The target is a DUF5615 domain-containing protein from the Terrabacteria group.

Target sequence: MRLLLDEHFSTAIAEQLRKRGHDVIAAAALAELRHRDDAEVLVWATAQRRVVVTEDAADYLVLHEQYLSRGLRHRGIVLTSARRFPRSRAGIGRLVRALDGLLKSRPADDSLVADVLWL

Starting binder sequence: QKYSKADAEELLEFFEEAVQNKKGADKRSVRVMFRYVKEMYRQGVMSEEEFEEARRLYEAFMAQ

In silico complex, binder last:
Amino acid sequence: MRLLLDEHFSTAIAEQLRKRGHDVIAAAALAELRHRDDAEVLVWATAQRRVVVTEDAADYLVLHEQYLSRGLRHRGIVLTSARRFPRSRAGIGRLVRALDGLLKSRPADDSLVADVLWL
Amino acid sequence: QKYSKADAEELLEFFEEAVQNKKGADKRSVRVMFRYVKEMYRQGVMSEEEFEEARRLYEAFMAQ
């Protein structure tokens, strides 16, 4: 799978996952995604064949339901929480390990098409 | 999809944050999240106490 971390994630998280051999980019590093709303981010990620990783469950669950109702398919949504993965060194380390484990267990690009996964 | 107790804990955290958001989570978003709360309760991965608290928060939010 190929990931897009939403704008709330540090670019360092994407860099650590790339060092582990994964195709991961951060929206925070992309000028074209600055100031874009969640719907625009999901459209962009879908066109780029990327799974969105986000802490914004409320907005992305609405978008997921809208896609299903319209017969549209996104490439996947991974929901994380700041409670499980706080912005501390330890929490960032746990997030990197959790995403590394997910990517290793689901290598197919279409593993999460039209699906929501709770990390 | 089959949910776990850990999934229910995460959903309740998201839900509580949404209903407490001073910038005003919109009612559609909260309604969608509460559908997931109900489904996880139906699957038995959420306690009655957890569900009743979430329902109370939901009703208070939607009444405004």

All structures and outcomes here are computed predictions, and none has been tested by experiment.

Problem: What happens when Tyr3, in the binder's opening loop, is changed to Phe?

Solution: The modelled interface deteriorates sharply. Tyr3 rests against the target's Trp118, but with Phe the binder can no longer be placed reliably. Only a hydroxyl is removed, and the contacts do not explain so large an effect. The starting sequence remains the working design.

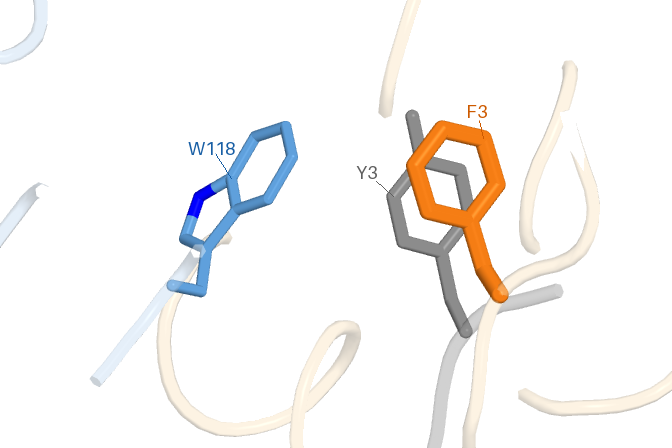
Tyr3 to Phe beside target Trp118, with the old side chain in gray, the new one in orange and the target in blue. In every panel, a dashed line is a polar contact in that particular model; the text counts only contacts that most of the models share.

Problem: What if Tyr3 to Phe comes together with Ser29 to Lys, in the binder's second helix?

Solution: This pair is predicted to stabilize the complex. Ser29 touches only the target's Ala58, whereas the longer Lys also reaches Val62 and forms a salt bridge with Asp59. Phe3 lies against target Trp118, now joined by binder Gln1 and Asp7, although binder Glu10 loses its salt bridge to target Arg84.

Since Phe3 alone does badly, the gain points to Lys29, probably because its carbon chain suits the nonpolar patch and its charged tip suits the neighboring acid. Both swaps enter the working design.

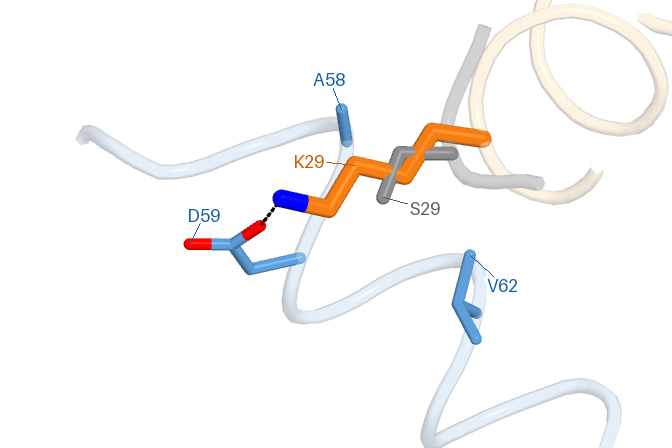
Ser29 to Lys with target Ala58, Asp59 and Val62.

Problem: How does the binder respond to Ala6 to Glu in its first helix and Tyr36 to Gln in its second?

Solution: The modelled interface improves. Glu6 keeps alanine's contact with target Arg84 and adds Arg83, placing an acid beside two positive charges. Gln36 stays against target Leu61 and makes a hydrogen bond to Trp118 in place of the tyrosine's packing. Either swap could be responsible, and both are carried forward.

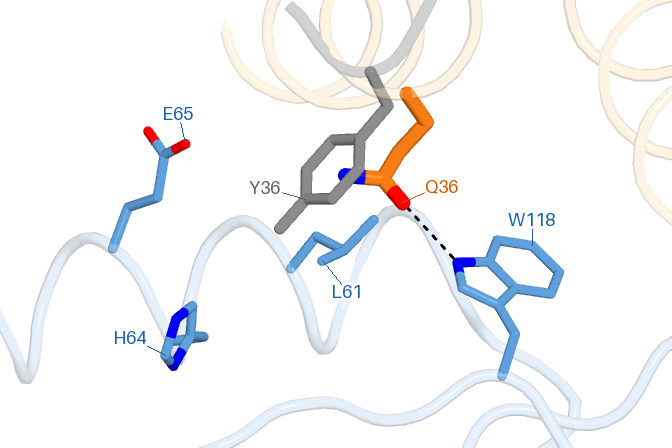
Tyr36 to Gln among target Leu61, His64, Glu65 and Trp118.

Problem: What follows from Met33 to Leu and Arg35 to Glu, both in the binder's second helix?

Solution: The variant is expected to reduce affinity greatly and is set aside. Met33 touches target Ala57 and Ala58, while Leu reaches only Ala58. Arg35 forms a salt bridge with target Glu65, while Glu finds no lasting partner. Repulsion between the two acids is a plausible cause, though this variant does not separate the swaps.

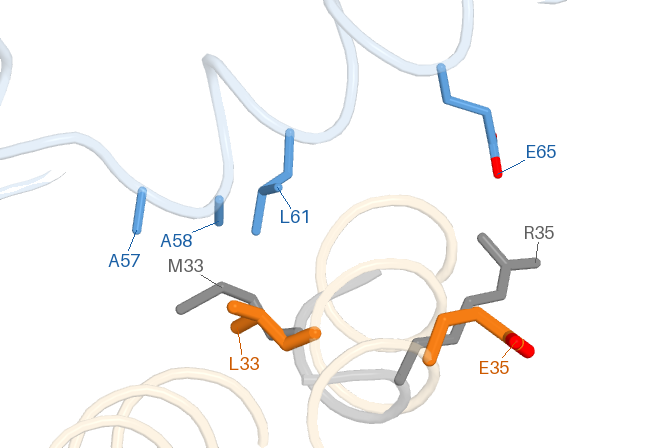
Met33 to Leu and Arg35 to Glu with target Ala57, Ala58, Leu61 and Glu65.

Problem: What is the effect of Glu6 to Ile with Glu10 to Leu, along the binder's first helix?

Solution: Together they are predicted to destabilize the complex severely. In the working design, Glu6 lies against target Arg83 and Arg84, and Glu10 against Ser81. The variant has no dependable binding position, perhaps because two greasy side chains are a poor match for this polar, positively charged loop. Both glutamates stay.

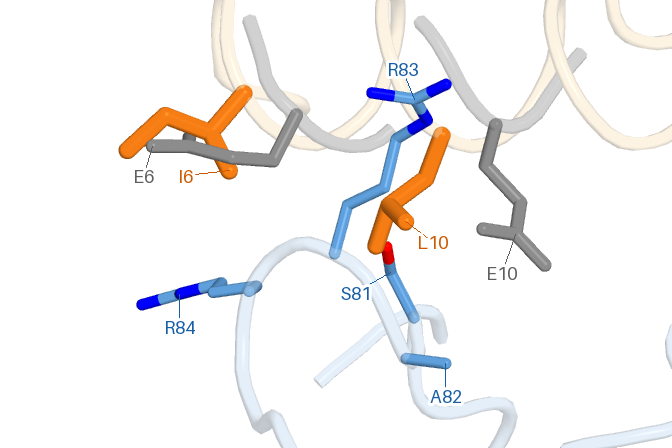
Glu6 to Ile and Glu10 to Leu, overlaid on the earlier pose near target Ser81, Arg83 and Arg84.

Problem: What does Glu13 to Ala, a single swap in the binder's first helix, do?

Solution: The modelled interface deteriorates, so the swap is dropped. Ala still touches target Arg83 but cannot keep glutamate's salt bridge to it. The binder shifts, with its Glu10 taking up a bridge to Arg83 and its Gln1 leaving target Leu117 and Trp118. The charge at position 13 may therefore help set how the binder sits.

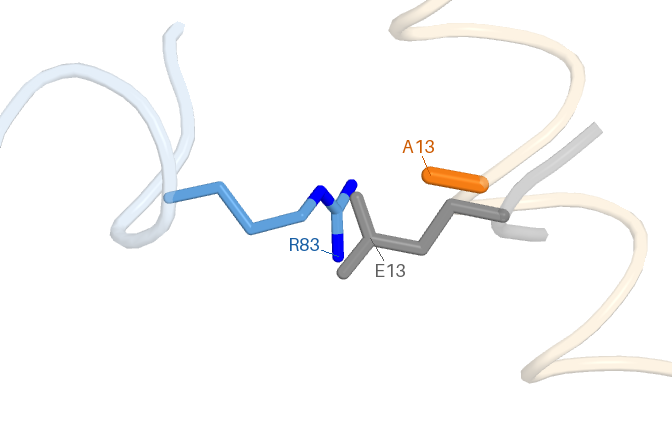
Glu13 to Ala beside target Arg83, with the old binder overlaid on the new pose.

Problem: How do Arg35 to Asn and Gln36 to Ala, neighbors in the binder's second helix, fare?

Solution: A large loss of affinity is expected, and neither is kept. The swaps remove the side chains that form a salt bridge with target Glu65, touch Leu61 and make a hydrogen bond to Trp118. No trustworthy arrangement of the two chains emerges, and this variant alone cannot tell us which loss matters more.

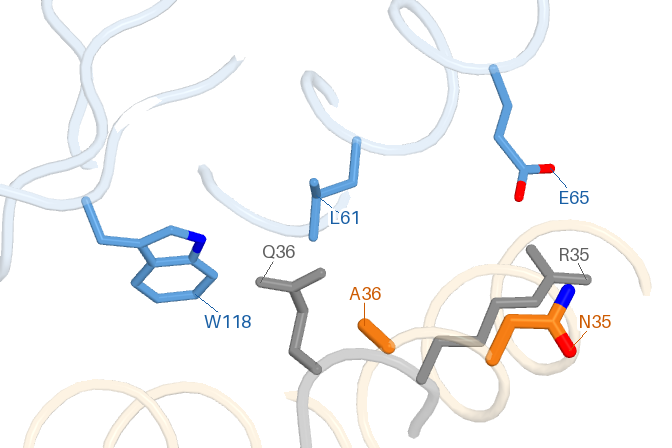
Arg35 to Asn and Gln36 to Ala with target Leu61, Glu65 and Trp118.

Problem: What comes of Glu9 to Trp in the binder's first helix plus Arg28 to His in its second?

Solution: The complex is predicted to be much less stable, so the working design stands. Trp9 still touches target Arg83 but lacks the salt bridge that Glu9 makes. His28, like Arg, contacts target Val62. The lost charge pair is the more visible suspect, although His28 may contribute.

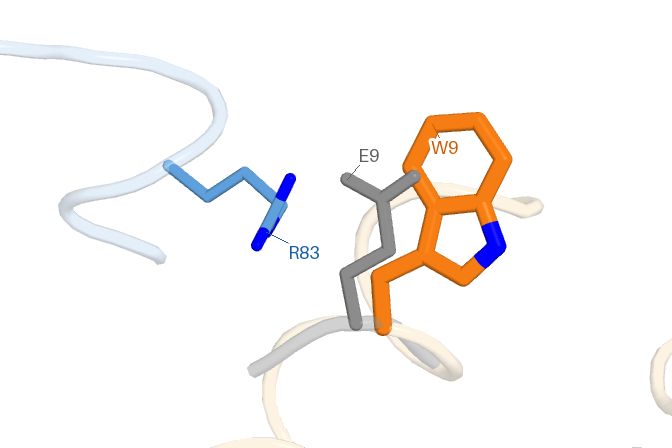
Glu9 to Trp beside target Arg83.

Problem: What about Lys2 to Leu and Ser4 to Thr, in the binder's opening loop?

Solution: The modelled interface deteriorates markedly, and both swaps are discarded. Lys2 only grazes target Trp118, and Leu makes no consistent contact. Ser4 and Thr4 alike just brush target Arg84. Binder Glu6 also loses touch with target Arg83, but such small changes do not account well for the size of the decline.

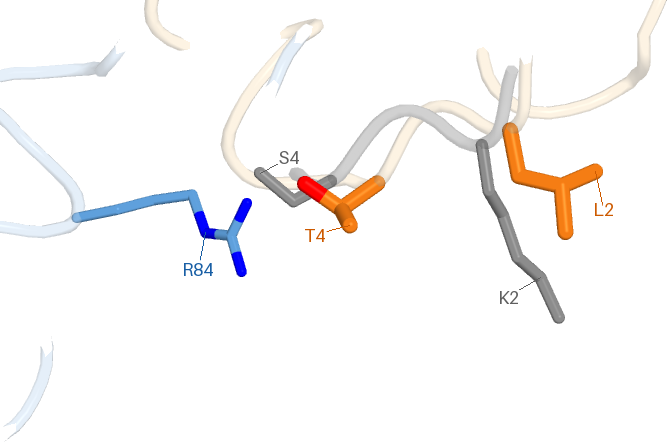
Lys2 to Leu and Ser4 to Thr, shown with target Arg84.

Problem: What happens with Val32 to Arg and Arg35 to Tyr in the binder's second helix?

Solution: These swaps are predicted to destabilize the complex strongly and are not adopted. Val32 nestles against target Leu61, Val62 and Glu65, and Arg35 pairs with that same glutamate. With both replaced, the binder's position becomes uncertain. A long, charged arginine may fit badly where a compact valine sits, though Tyr35 could share the blame.

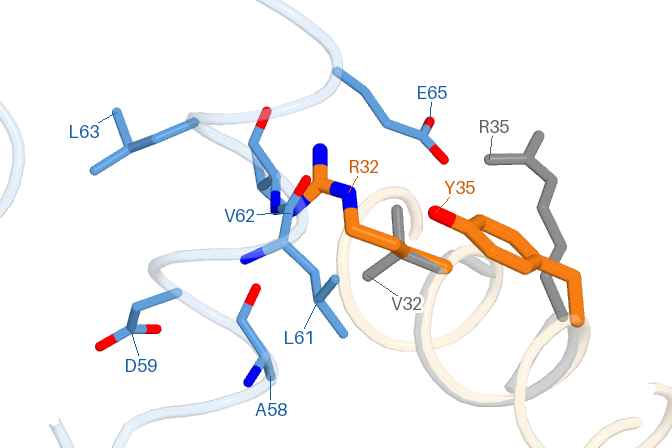
Val32 to Arg and Arg35 to Tyr, overlaid on the earlier pose near target Leu61, Val62 and Glu65.

Problem: What does the binder's Arg35 to Asn do by itself?

Solution: Predicted affinity is essentially unchanged, and the working design keeps Arg35. Asn loses the salt bridge to target Glu65 and makes no regular contact in its place, so that bridge appears dispensable. This suggests that the earlier collapse with Asn35 and Ala36 comes from losing Gln36, either alone or in combination.

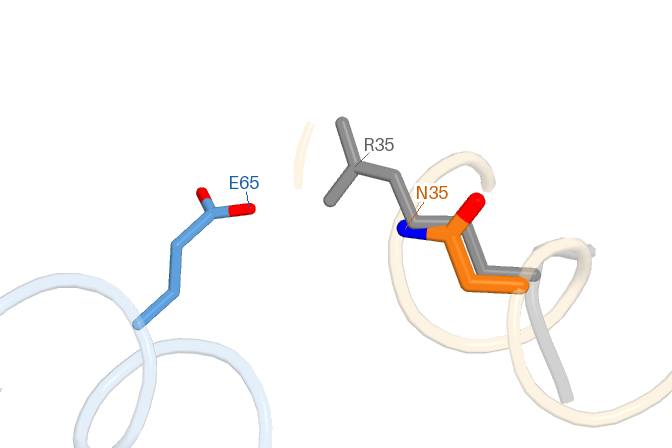
Arg35 to Asn beside target Glu65.

Problem: How does the binder fare with Glu10 to Asp in its first helix and Met33 to Leu in its second?

Solution: The pair is expected to enhance affinity. Glu10 simply rests on target Ser81, whereas Asp10 adds a hydrogen bond to it and salt bridges to both Arg83 and Arg84. Leu33 keeps target Ala58 and gives up Ala57. Elsewhere, binder Phe14 gains target Ala57 and Ser81, binder Asp7 pairs with Arg84, and binder Gln1 lets go of Trp118.

One carbon shorter, Asp seems to position the same charge better against the target's loop, but its effect is not isolated from that of Leu33. Both join the working design.

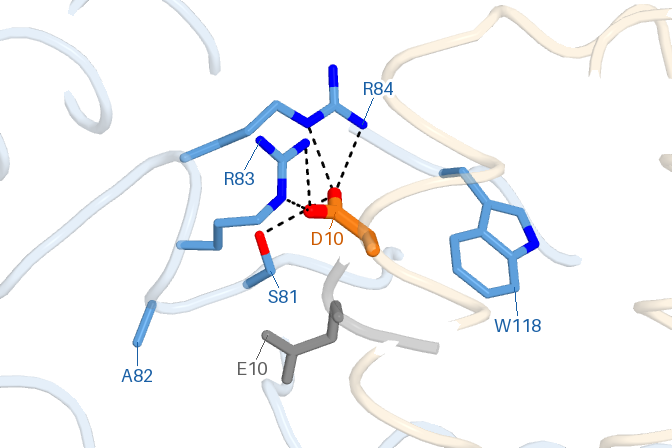
Glu10 to Asp with target Ser81, Ala82, Arg83, Arg84 and Trp118.

Problem: What results from Lys29 to Leu and Val32 to Gly in the binder's second helix?

Solution: The modelled interface deteriorates drastically, and the variant is rejected. Lys29 supplies the salt bridge to target Asp59, and Val32 covers Leu61, Val62 and Glu65. Without them the binder finds no convincing placement. Leu carries no charge, while Gly has no side chain and tends to loosen helices, so either could do harm.

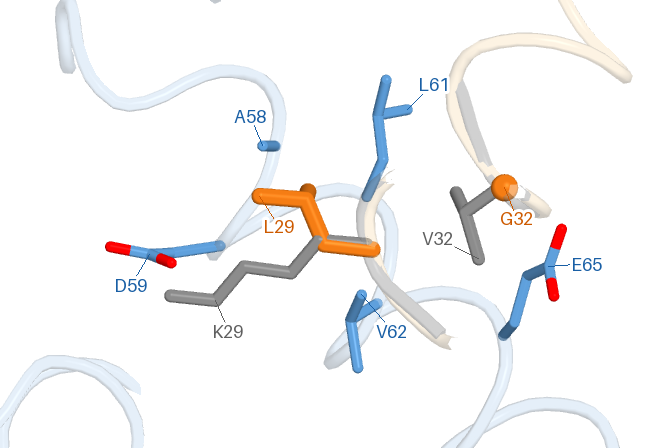
Lys29 to Leu and Val32 to Gly, overlaid on the earlier pose near target Ala58, Asp59, Leu61, Val62 and Glu65.

Problem: What if the binder takes Phe3 to Met in its opening loop and Glu13 to Tyr in its first helix?

Solution: Affinity is expected to fall steeply, so neither is retained. Met3 fails to hold the contact that Phe3 makes with target Trp118. Tyr13 leans on target Arg83, which Glu13 by now only skims, but brings no negative charge. The cost could lie in the missing ring at position 3, the missing acid at 13, or both.

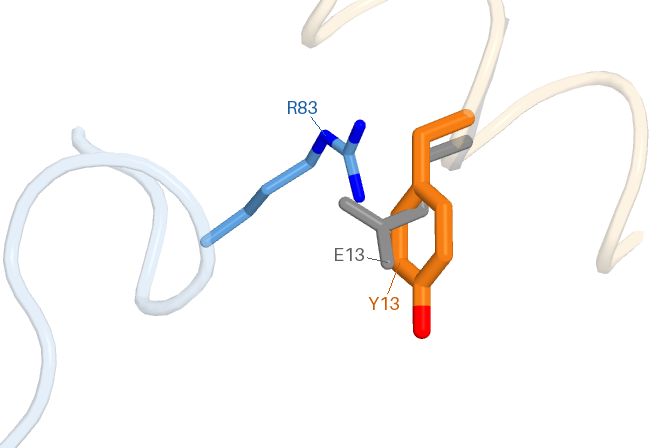
Glu13 to Tyr beside target Arg83.

Problem: How does Phe14 to Met, in the binder's first helix, turn out?

Solution: It is predicted to destabilize the complex. Phe14 spans target Ala57, Ser81 and Trp118, and Met keeps Ala57 and Trp118 but misses Ser81. Binder Gln1 regains Trp118, while binder Lys29 slips off target Val62. A broad, rigid ring probably fills this space better than a flexible chain, and Phe14 stays.

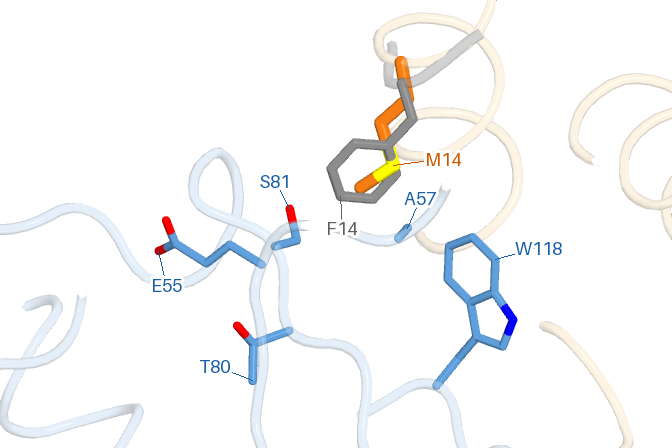
Phe14 to Met among target Glu55, Ala57, Thr80, Ser81 and Trp118.

Problem: What do Phe3 to Ile in the binder's opening loop and Arg35 to Tyr in its second helix bring?

Solution: The modelled interface becomes far poorer, leaving the working design as it is. Ile3 hardly reaches target Trp118, on which Phe3 rests, and Tyr35 loses the salt bridge to target Glu65. Because Asn35 gives up that bridge harmlessly, suspicion falls on the lost ring at position 3 or on tyrosine itself at 35.

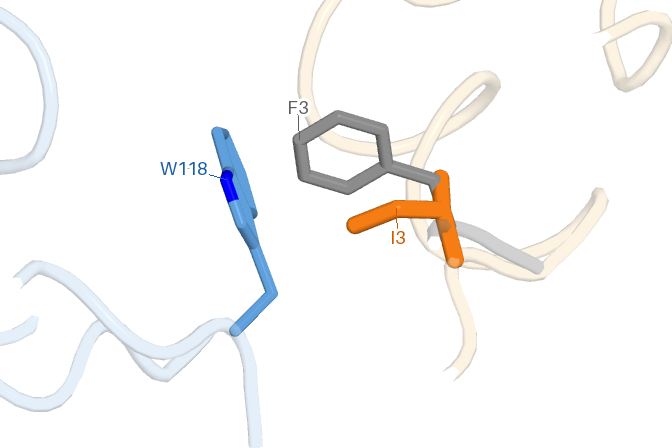
Phe3 to Ile beside target Trp118.

Problem: What is the result of Glu6 to Ile and Glu9 to Tyr in the binder's first helix?

Solution: The swaps are expected to reduce affinity substantially and are left behind. Ile6 still touches target Arg84 and Tyr9 still touches Arg83, but Glu6's backbone hydrogen bond and Glu9's salt bridge, both with Arg83, disappear. So does the bridge from binder Asp7 to Arg84. Mere contact with these arginines seems a poor substitute for polar pairing.

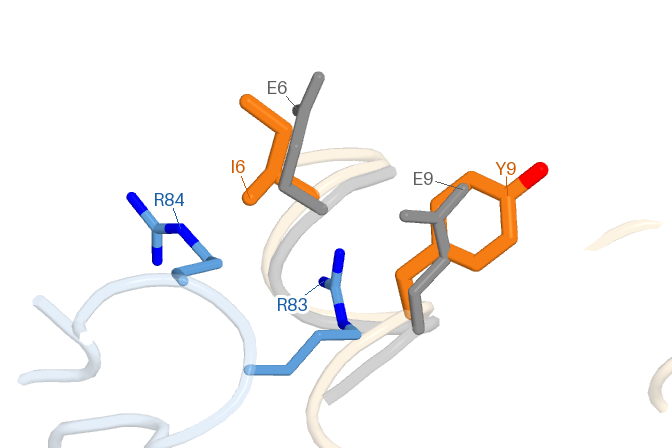
Glu6 to Ile and Glu9 to Tyr with target Arg83 and Arg84.

Problem: What does Asp7 to Ile, also in the binder's first helix, do?

Solution: The modelled interface improves, and Ile7 enters the working design. Asp7 pairs with target Arg84, whereas Ile settles against Trp118 and Leu119. Binder Gln1 recovers its hydrogen bond to the backbone of Trp118, although binder Asp10 loses its own to target Ser81. Covering nonpolar surface apparently outweighs the lost salt bridge, perhaps because Asp10 still pairs with Arg84.

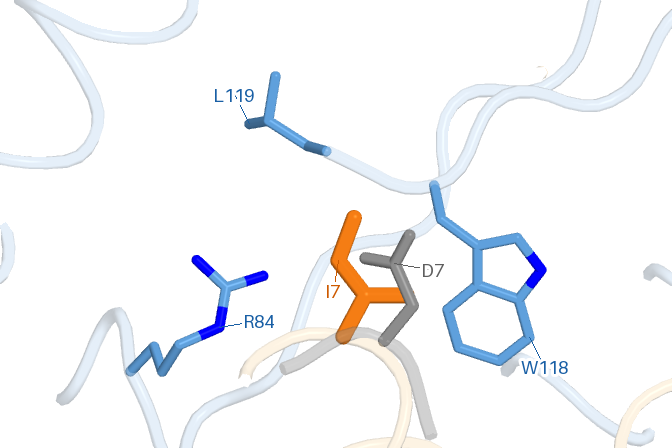
Asp7 to Ile with target Arg84, Trp118 and Leu119.

Problem: How do Arg28 to Thr and Glu39 to Lys, in the binder's second helix, affect the complex?

Solution: Its predicted stability stays about the same, and the swaps are not taken up. Thr28 touches target Val62 just as Arg does, and position 39 has no persistent contact with either charge. Neither swap seems to disturb anything essential.

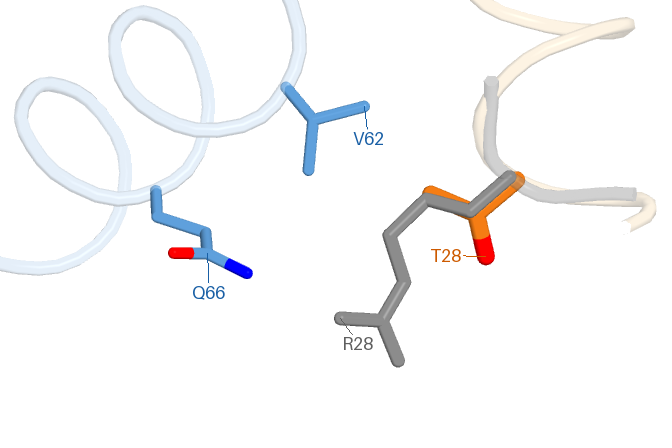
Arg28 to Thr with target Val62 and Gln66.

The best design overall carries Tyr3 to Phe, Ala6 to Glu, Asp7 to Ile, Glu10 to Asp, Ser29 to Lys, Met33 to Leu and Tyr36 to Gln. Its interface is modelled with confidence and is greatly improved over the start.

Final binder sequence: QKFSKEIAEDLLEFFEEAVQNKKGADKRKVRVLFRQVKEMYRQGVMSEEEFEEARRLYEAFMAQ

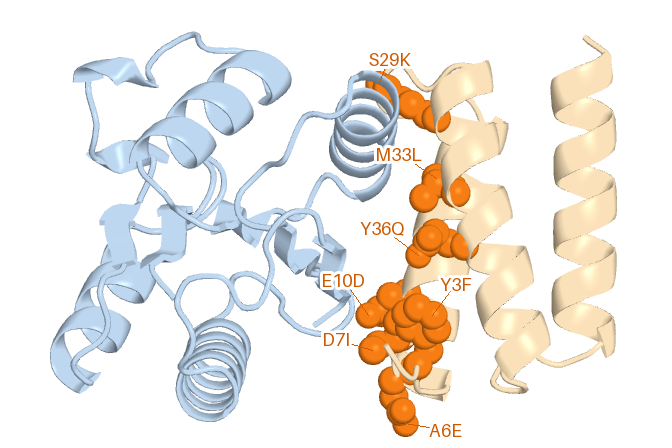
The whole final complex, with the target in pale blue, the binder in pale orange and the side chains that differ from the start as orange spheres.

The predictions favor a binder that matches three neighboring surfaces. Around the target's Trp118 and Leu119, they favor nonpolar cover from binder Phe3, Ile7 and Phe14, supported by Leu11 and Met40, with hydrogen bonds from Gln1 and Gln36. Single swaps support Ile over Asp at 7 and Phe over Met at 14.

Facing the target's Arg83 and Arg84, they favor acids at binder positions 6, 9, 10 and 13, with Asp10 reaching both arginines. Along the target helix from Ala57 to Glu65, they favor binder Lys29 opposite Asp59, a compact nonpolar Val32 against Leu61 and Val62, and a nonpolar residue at 33 against Ala58.

The changes to avoid, judging mostly from paired swaps, are hydrophobic replacements for those four acids, Met or Ile at binder position 3, Gly or Arg at 32, Glu or Tyr at 35, and Ala at 36. There is more freedom elsewhere in the binder, where Asn35, or Thr28 together with Lys39, leaves predicted affinity about where it is.